# Reshaping a minibinder for a ribosomal protein fold

A loop tryptophan stood at the edge of our site, beside a helical surface rich in hydrophobic side chains. It belonged to the target, a ribosomal protein eL8/eL30/eS12/Gadd45 domain-containing protein from Clupeiformes. Every structure and binding outcome here was computed, and none was measured.

Target sequence: SRHAGRAADYSDNQKFSIDLRTSAMLNAGRTLKEALVNAHADGRVTVGVYECAKIMNDDPDSVAFCVLATDDAFQCDVALQIHFTLIQAFCFDNDISIVRVSDTQRLAEIVGDKSGDLEDAHCVLITNPAEGSWEDPALEKLHLFCEESCRLNDWVPEITLPER

Starting minibinder, 89 residues: EEEPKEEYNEEEIEELLRRLRRGLRRTRVRLAESFAEEVRRYLRHPEGFSEEERRHMRDFVRAFKLMLRRGMSPSELFREYPRRERERQ

The predicted pose of the binder on its target:
């Protein structure tokens, strides 16, 4: 409880980093949507639990960010729960930032021209751009968000995606 | 040896779950309590699960026991867990 506020005890030299983390925490939903939209437009989004697992196994260094959707179907689907557990372990083993959302349908709308199947939108990956390409500031903010969440022992933080 | 047993007593179930939690925690993964309860329910009463659910749980328990015996990382475990396309209805 009180530990969530202790980040403010950092030195003045770290104040700028604290301000960025606070901003990322307050705007995480908008930031996640922005990163997904940018990556999707750039062809760097993979959708689907099995499709994402294949990329993770074949080229883990190419993975920049992972989103898991934990909706009501997830709570009743043993196979999804198994895959999510393994995906979480993989992400932490490979230092891949990971978050969860509860609105699978909204996630599918944001990245959905690849699939009409809501079950496929339970895992979404963002891969790294080509070397020298533009780097999305929204991804940097998401990394800071995940870093701060992990410091607070929330290792797969939940983000609420903005409505239309 | 890696195959799940047909029956687990309560002591064996709790030991397997403890080892699962410990193995995943080394990579900072926490087993969701709802999933832990599903694994426990499967080990106690597999007959309460559909055939497809039992297949997934059996494969998971087998893969996890293999991970424990060989000292595999979770990344290596991905390669051992059978990936099956879900039937789309």
């Amino acid at each position: 409880s009180r530990h969530a506020g202790r980040a403010a005890d950092y030195s003045d030299n770290q104040k700028f980093s604290i301000d960025l983390r606070t901003s990322a925490m307050l705007n995480a939903g908008r930031t996640l949507k922005e990163a997904l939209v940018n990556a999707h437009a750039d062809g760097r989004v993979t959708v689907g639990v099995y499709e994402c697992a294949k990329i993770m196994n074949d080229d883990p260094d190419s993975v920049a960010f992972c989103v898991l959707a934990t909706d009501d179907a997830f709570q009743c689907d043993v196979a999804l729960q198994i895959h999510f557990t393994l995906i979480q372990a993989f992400c932490f083993d490979n230092d891949i930032s990971i978050v969860r959302v509860s609105d699978t349908q909204r996630l599918a709308e944001i990245v959905g021209d690849k699939s009409g199947d809501l079950e496929d939108a339970h895992c979404v990956l963002i891969t790294n751009p080509a070397e020298g390409s533009w780097e999305d500031p929204a991804l940097e903010k998401l990394h800071l968000f995940c870093e701060e969440s992990c410091r607070l022992n929330d290792w797969v933080p939940e983000i609420t995606l903005p409505e239309r | 040896e890696e195959e799940p047993k047909e029956e687990y007593n309560e002591e064996e179930i709790e030991e397997l779950l403890r080892r699962l939690r410990r193995g995943l925690r080394r990579t900072r993964v926490r087993l969701a309590e709802s999933f832990a309860e599903e694994v426990r329910r499967y080990l106690r009463h597999p007959e309460g699960f559909s055939e497809e659910e039992r297949r997934h749980m059996r494969d998971f328990v087998r893969a996890f026991k293999l991970m424990l015996r060989r000292g595999m990382s979770p990344s290596e475990l991905f390669r051992e867990y059978p990936r099956r396309e879900r039937e789309r209805q």

The binder's four helices and connecting loops covered the target helix bearing Ile82, Leu86 and Phe90, and reached that tryptophan, Trp155. Each mutant carried one binder substitution, made on the best design so far, the incumbent, and was judged against it.

## His56→Tyr

Binder His56, in helix 3, rested against target Ala79. Relative to the incumbent, tyrosine seemed to disfavor predicted complex formation, and histidine stayed. The mutant could not be placed reliably; perhaps the larger ring lacked room.

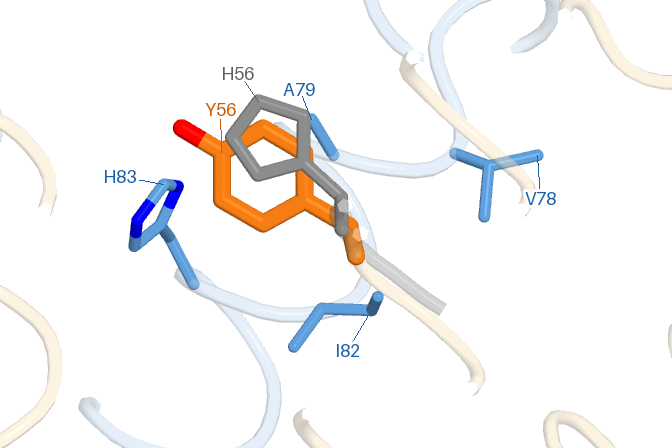
His56→Tyr, with the old side chain gray, the new one orange, and target Val78, Ala79, Ile82 and His83 blue. Throughout, dashed lines are the polar contacts of just the one model drawn; the text goes by what most predictions agree on, which may be fewer bonds.

## Arg84→Tyr

In helix 4, binder Arg84 only grazed target Tyr50. The computed binding call for tyrosine was an improvement, and this mutant became the incumbent. The new ring packed against target Tyr50, Ala53 and His83, probably covering that partly aromatic patch better than a flexible, charged chain had.

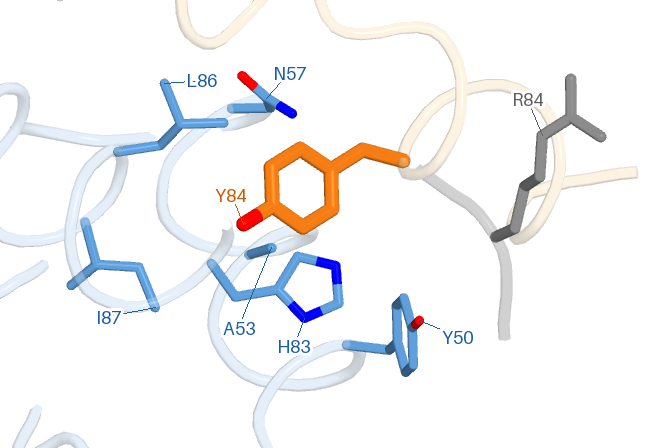
Arg84→Tyr near target Tyr50, Ala53 and His83, with the old binder laid onto the new pose.

## Glu38→Leu

Binder Glu38, in helix 2, made marginal contact with target Val78 and Gln81. With leucine introduced, predicted affinity fell sharply, so glutamate remained. No dependable pose emerged, and such faint original contacts did not explain the loss.

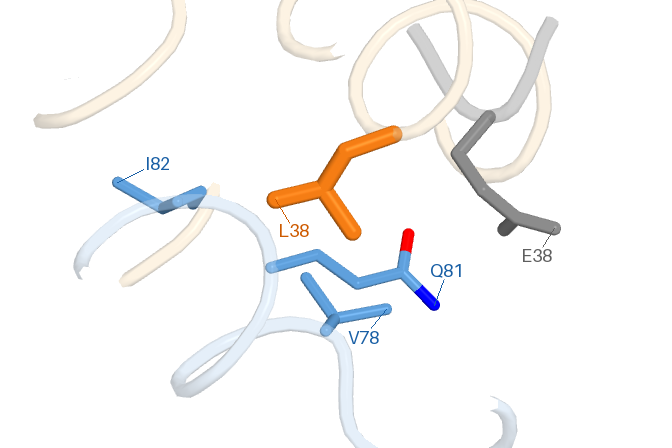
Glu38→Leu laid onto the earlier pose, beside target Val78, Gln81 and Ile82.

## Val29→Gln

From a loop, binder Val29 nestled against target Thr85, Gln88 and Ala89. Glutamine seemed to disfavor modelled complex formation strongly, and the incumbent stood. The mutant's placement was uncertain, but a longer, polar chain plausibly fitted poorly where a compact hydrophobic one had sat.

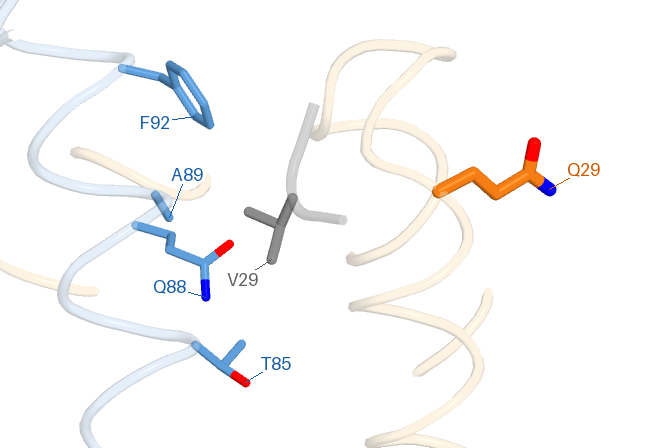
Val29→Gln laid onto the earlier pose, beside target Thr85, Gln88, Ala89 and Phe92.

## Ser75→Tyr

Binder Ser75, early in helix 4, touched target Phe90 and hydrogen-bonded to target Asp93 through both backbone and side chain. For tyrosine, the prediction was much weaker binding, and serine stayed. No convincing complex appeared. The bulky ring probably could not reproduce serine's close polar fit.

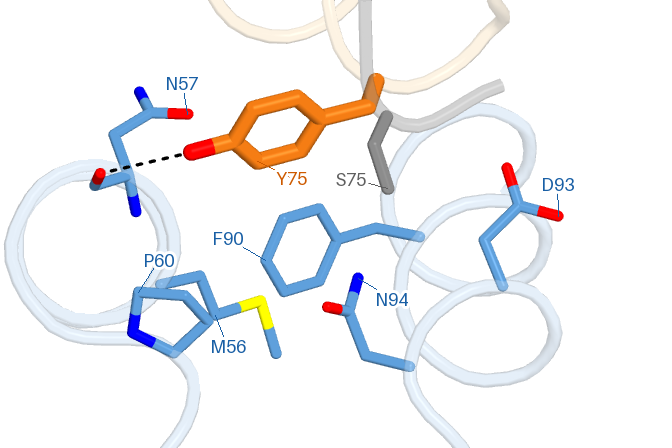
Ser75→Tyr near target Phe90, Asp93 and Asn94.

## Tyr81→Pro

Further along helix 4, binder Tyr81 lay against target Ile82 and Leu86. With proline introduced, expected affinity dropped steeply, and the mutant was set aside. Its pose was unresolved. Proline lacks a backbone amide hydrogen and may have distorted this contact-rich helix.

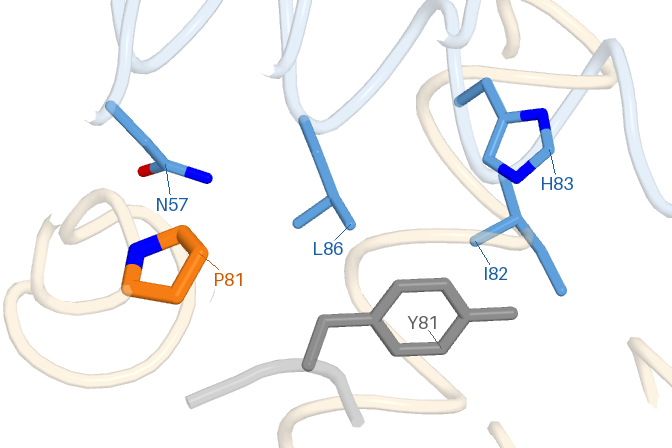
Tyr81→Pro laid onto the earlier pose, beside target Ile82, His83 and Leu86.

## Arg28→Met

Binder Arg28 reached from its loop to target Trp155. Against the incumbent, methionine was predicted to disfavor complex formation heavily, so arginine remained. There was no trustworthy pose to inspect. Arginine's flat, charged end can stack on tryptophan, an attraction methionine presumably could not replace.

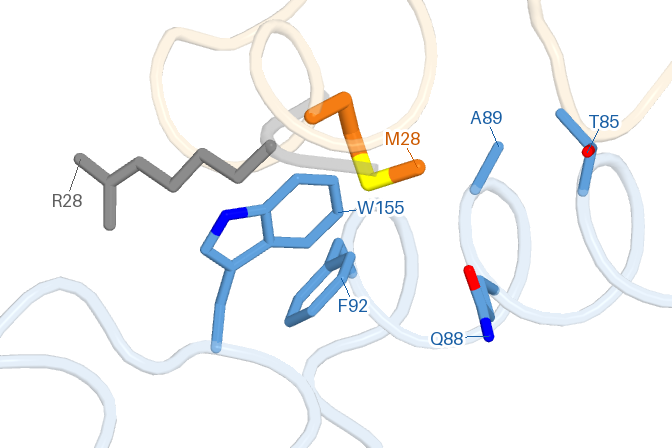
Arg28→Met near target Phe92 and Trp155.

## Tyr81→Met

Here binder Tyr81, the helix 4 partner of target Ile82 and Leu86, became methionine. The computed binding call was essentially unchanged, and the incumbent kept tyrosine. Methionine still touched target Leu86, while binder Arg86 gained a salt bridge to target Asp120. Taken with proline, this suggested that a helix-compatible hydrophobic residue mattered more than the ring itself.

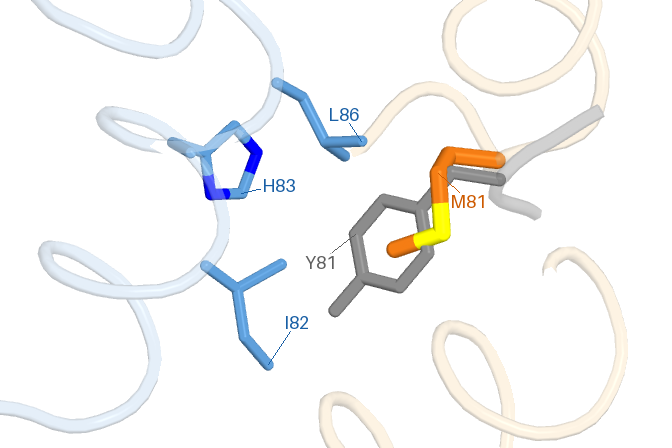
Tyr81→Met beside target Ile82, His83 and Leu86.

## Arg79→Leu

Binder Arg79, in helix 4, hydrogen-bonded to the backbone of target Asn57. With leucine in place, predicted affinity fell, and arginine stayed. Leucine packed against target Asn57 and Phe90, but the hydrogen bond vanished and binder Phe78 lost contact with that asparagine. The new packing apparently did not compensate.

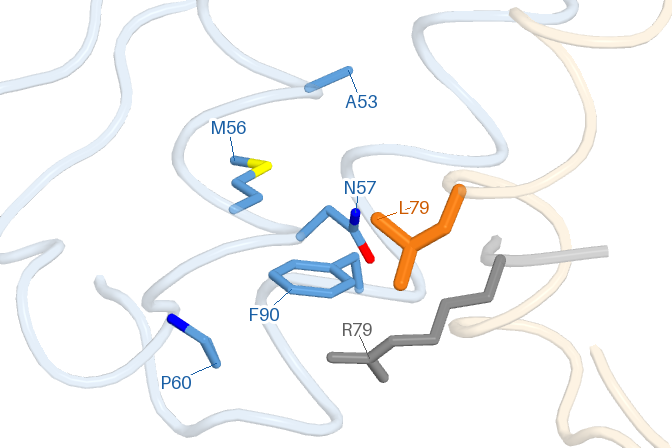
Arg79→Leu near target Met56, Asn57 and Phe90.

## Phe60→Val

In helix 3, binder Phe60 pressed on target Ile82. Valine seemed to disfavor modelled complex formation severely and was not kept. The mutant found no reliable placement; valine was probably too short to fill the ring's space.

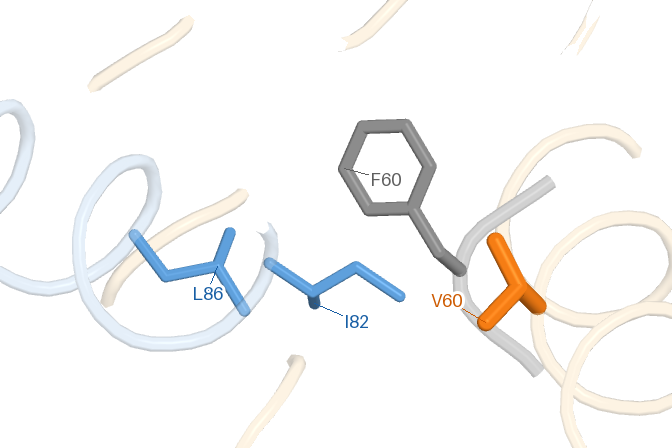
Phe60→Val laid onto the earlier pose, beside target Ile82 and Leu86.

## Phe35→Tyr

Binder Phe35, in helix 2, sat among target Gln81, Ile82 and Thr85. The call for tyrosine was greatly weakened predicted binding, leaving the incumbent in place. Without a credible pose, we could only suspect that the added hydroxyl lacked room or a polar partner.

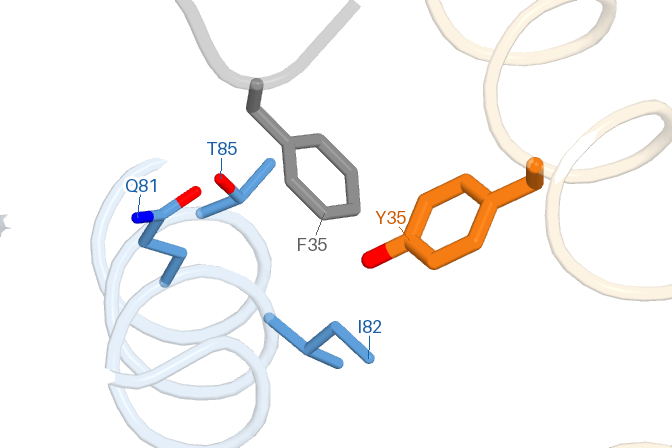
Phe35→Tyr laid onto the earlier pose, beside target Gln81, Ile82 and Thr85.

## Thr27→Leu

Binder Thr27, in helix 1, brushed target Ala89 and Phe92. With leucine introduced, computed affinity held roughly steady, and threonine stayed. Leucine settled against target Ala89 while binder Leu24 lost its packing on target Thr85, possibly an even trade.

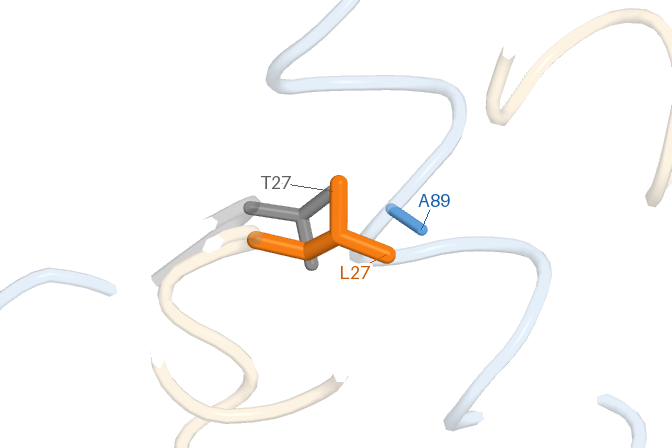
Thr27→Leu beside target Ala89.

## Pro82→Phe

Binder Pro82, in helix 4, had no consistent contact with the target. Relative to the incumbent, phenylalanine seemed to favor predicted complex formation strongly, and it was carried forward with Tyr84.

Its ring packed against target Val49, Tyr50, Ala53 and His83. Binder Met57 gained packing on target Ile82, as did binder Arg79 on target Asn57, and binder Tyr81 hydrogen-bonded to target His83, although binder Leu24 left target Thr85. Filling a largely hydrophobic recess likely helped, and removing proline may also have steadied the helix.

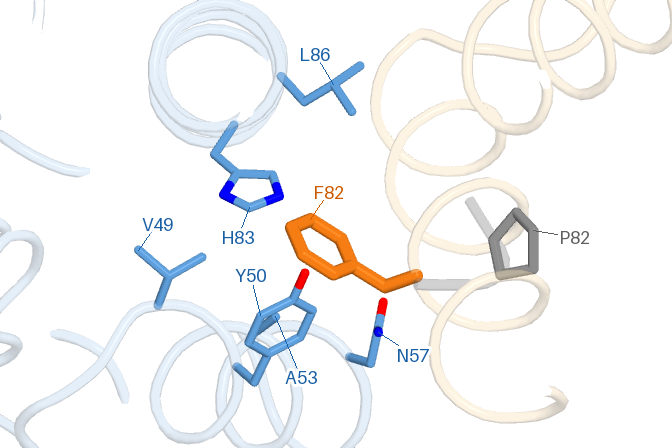
Pro82→Phe near target Val49, Tyr50, Ala53 and His83, with the old binder laid onto the new pose.

## Phe60→Met

In this incumbent, binder Phe60 touched both Ile82 and Leu86 of the target. For methionine, modelled binding was far weaker, and phenylalanine remained. No pose could be trusted. A flexible hydrophobic chain was apparently no substitute for the flat ring.

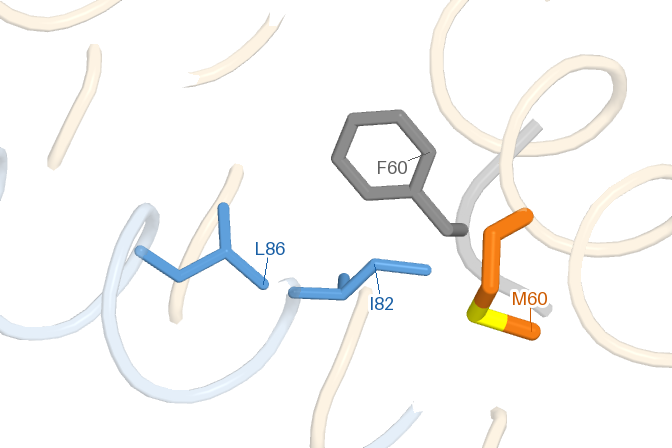
Phe60→Met beside target Ile82 and Leu86.

## Phe60→Tyr

The same binder ring, over target Ile82 and Leu86, next acquired a hydroxyl. With tyrosine introduced, predicted affinity fell sharply, and the incumbent stood.

Tyrosine kept both contacts, but the surrounding interface shifted. Binder Phe35 traded target Gln81 for Ala89, binder Glu38 hydrogen-bonded to target Thr85, and binder Phe82 reached target Leu86. Meanwhile, binder Arg28 and Val29 lost target Trp155 and Gln88, respectively. Accommodating the hydroxyl may have displaced that loop. Alongside valine and methionine, this pointed to a space closely matched to phenylalanine.

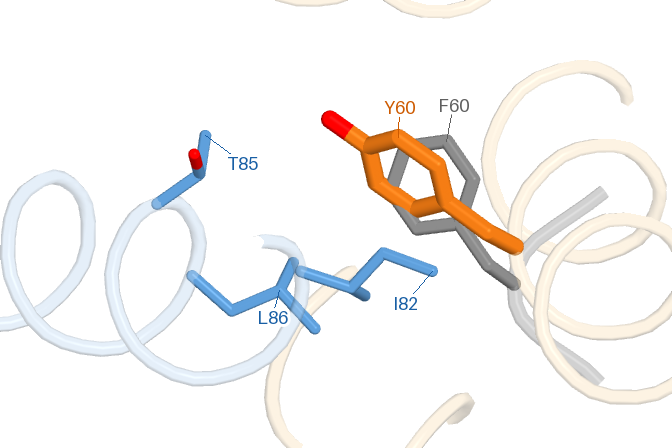
Phe60→Tyr beside target Ile82, Thr85 and Leu86.

## Leu31→Glu

Binder Leu31, a loop residue, skimmed target Thr85. Glutamate seemed to favor computed complex formation, and this mutant became the incumbent. The new side chain only grazed target Phe74 and Gln88. Nearby, however, binder Thr27 gained packing on target Phe92, binder Val29 met target Thr85, and binder Arg30 made a backbone hydrogen bond to target Gln88. The benefit was plausibly indirect, with a water-friendly residue letting the loop settle.

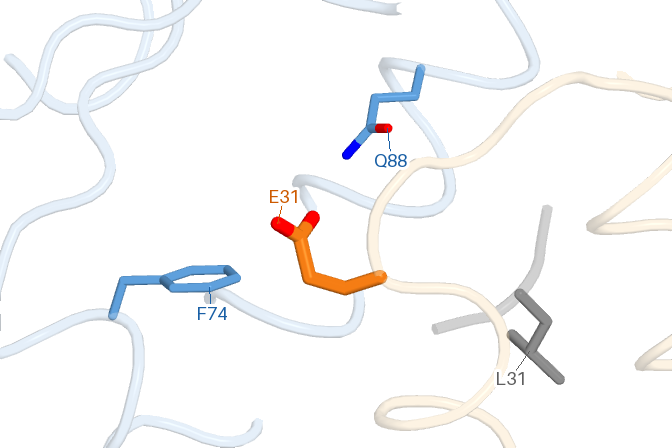
Leu31→Glu near target Phe74 and Gln88, with the old binder laid onto the new pose.

## Leu31→Glu/Pro82→Phe/Arg84→Tyr

The best design of the series combined these three substitutions. Its predicted binding ranked far above the start, with a confidently modelled interface.

Final sequence: EEEPKEEYNEEEIEELLRRLRRGLRRTRVREAESFAEEVRRYLRHPEGFSEEERRHMRDFVRAFKLMLRRGMSPSELFREYFRYERERQ

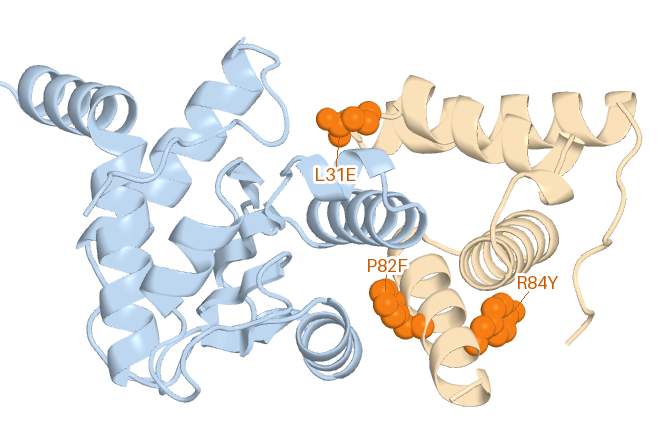
The whole final complex, with the target pale blue, the binder pale orange, and side chains differing from the start as orange spheres.

## What the predictions favored

So what did this target want? At the centre, the predictions favored phenylalanine at binder positions 35 and 60, around target Ile82, and at 82, against target Val49, Tyr50, Ala53 and His83. Tyrosine at binder position 84 helped when introduced, although it no longer packed on that patch in the final model. Binder position 81 accepted tyrosine or methionine over target Leu86. Binder Phe78 made broad hydrophobic contact but was never varied.

Around the rim, the models favored small, hydrogen-bonding binder Ser75 beside target Asp93, and binder Arg79 beside target Asn57. In the binder's loop, they preferred Arg28 against the target's tryptophan, compact Val29 and polar Glu31. Binder Arg30, also untested, formed a salt bridge with target Asp154 in the final model.

The predictions argued against proline within helix 4, hydroxyls on binder Phe35 or Phe60, a smaller or more flexible residue at 60, and extra bulk at 56 or 75. They also discouraged swapping binder Arg28, Glu38 or Arg79 for hydrophobic residues. Added hydrophobic surface seemed to pay only where the target offered an unfilled patch to receive it.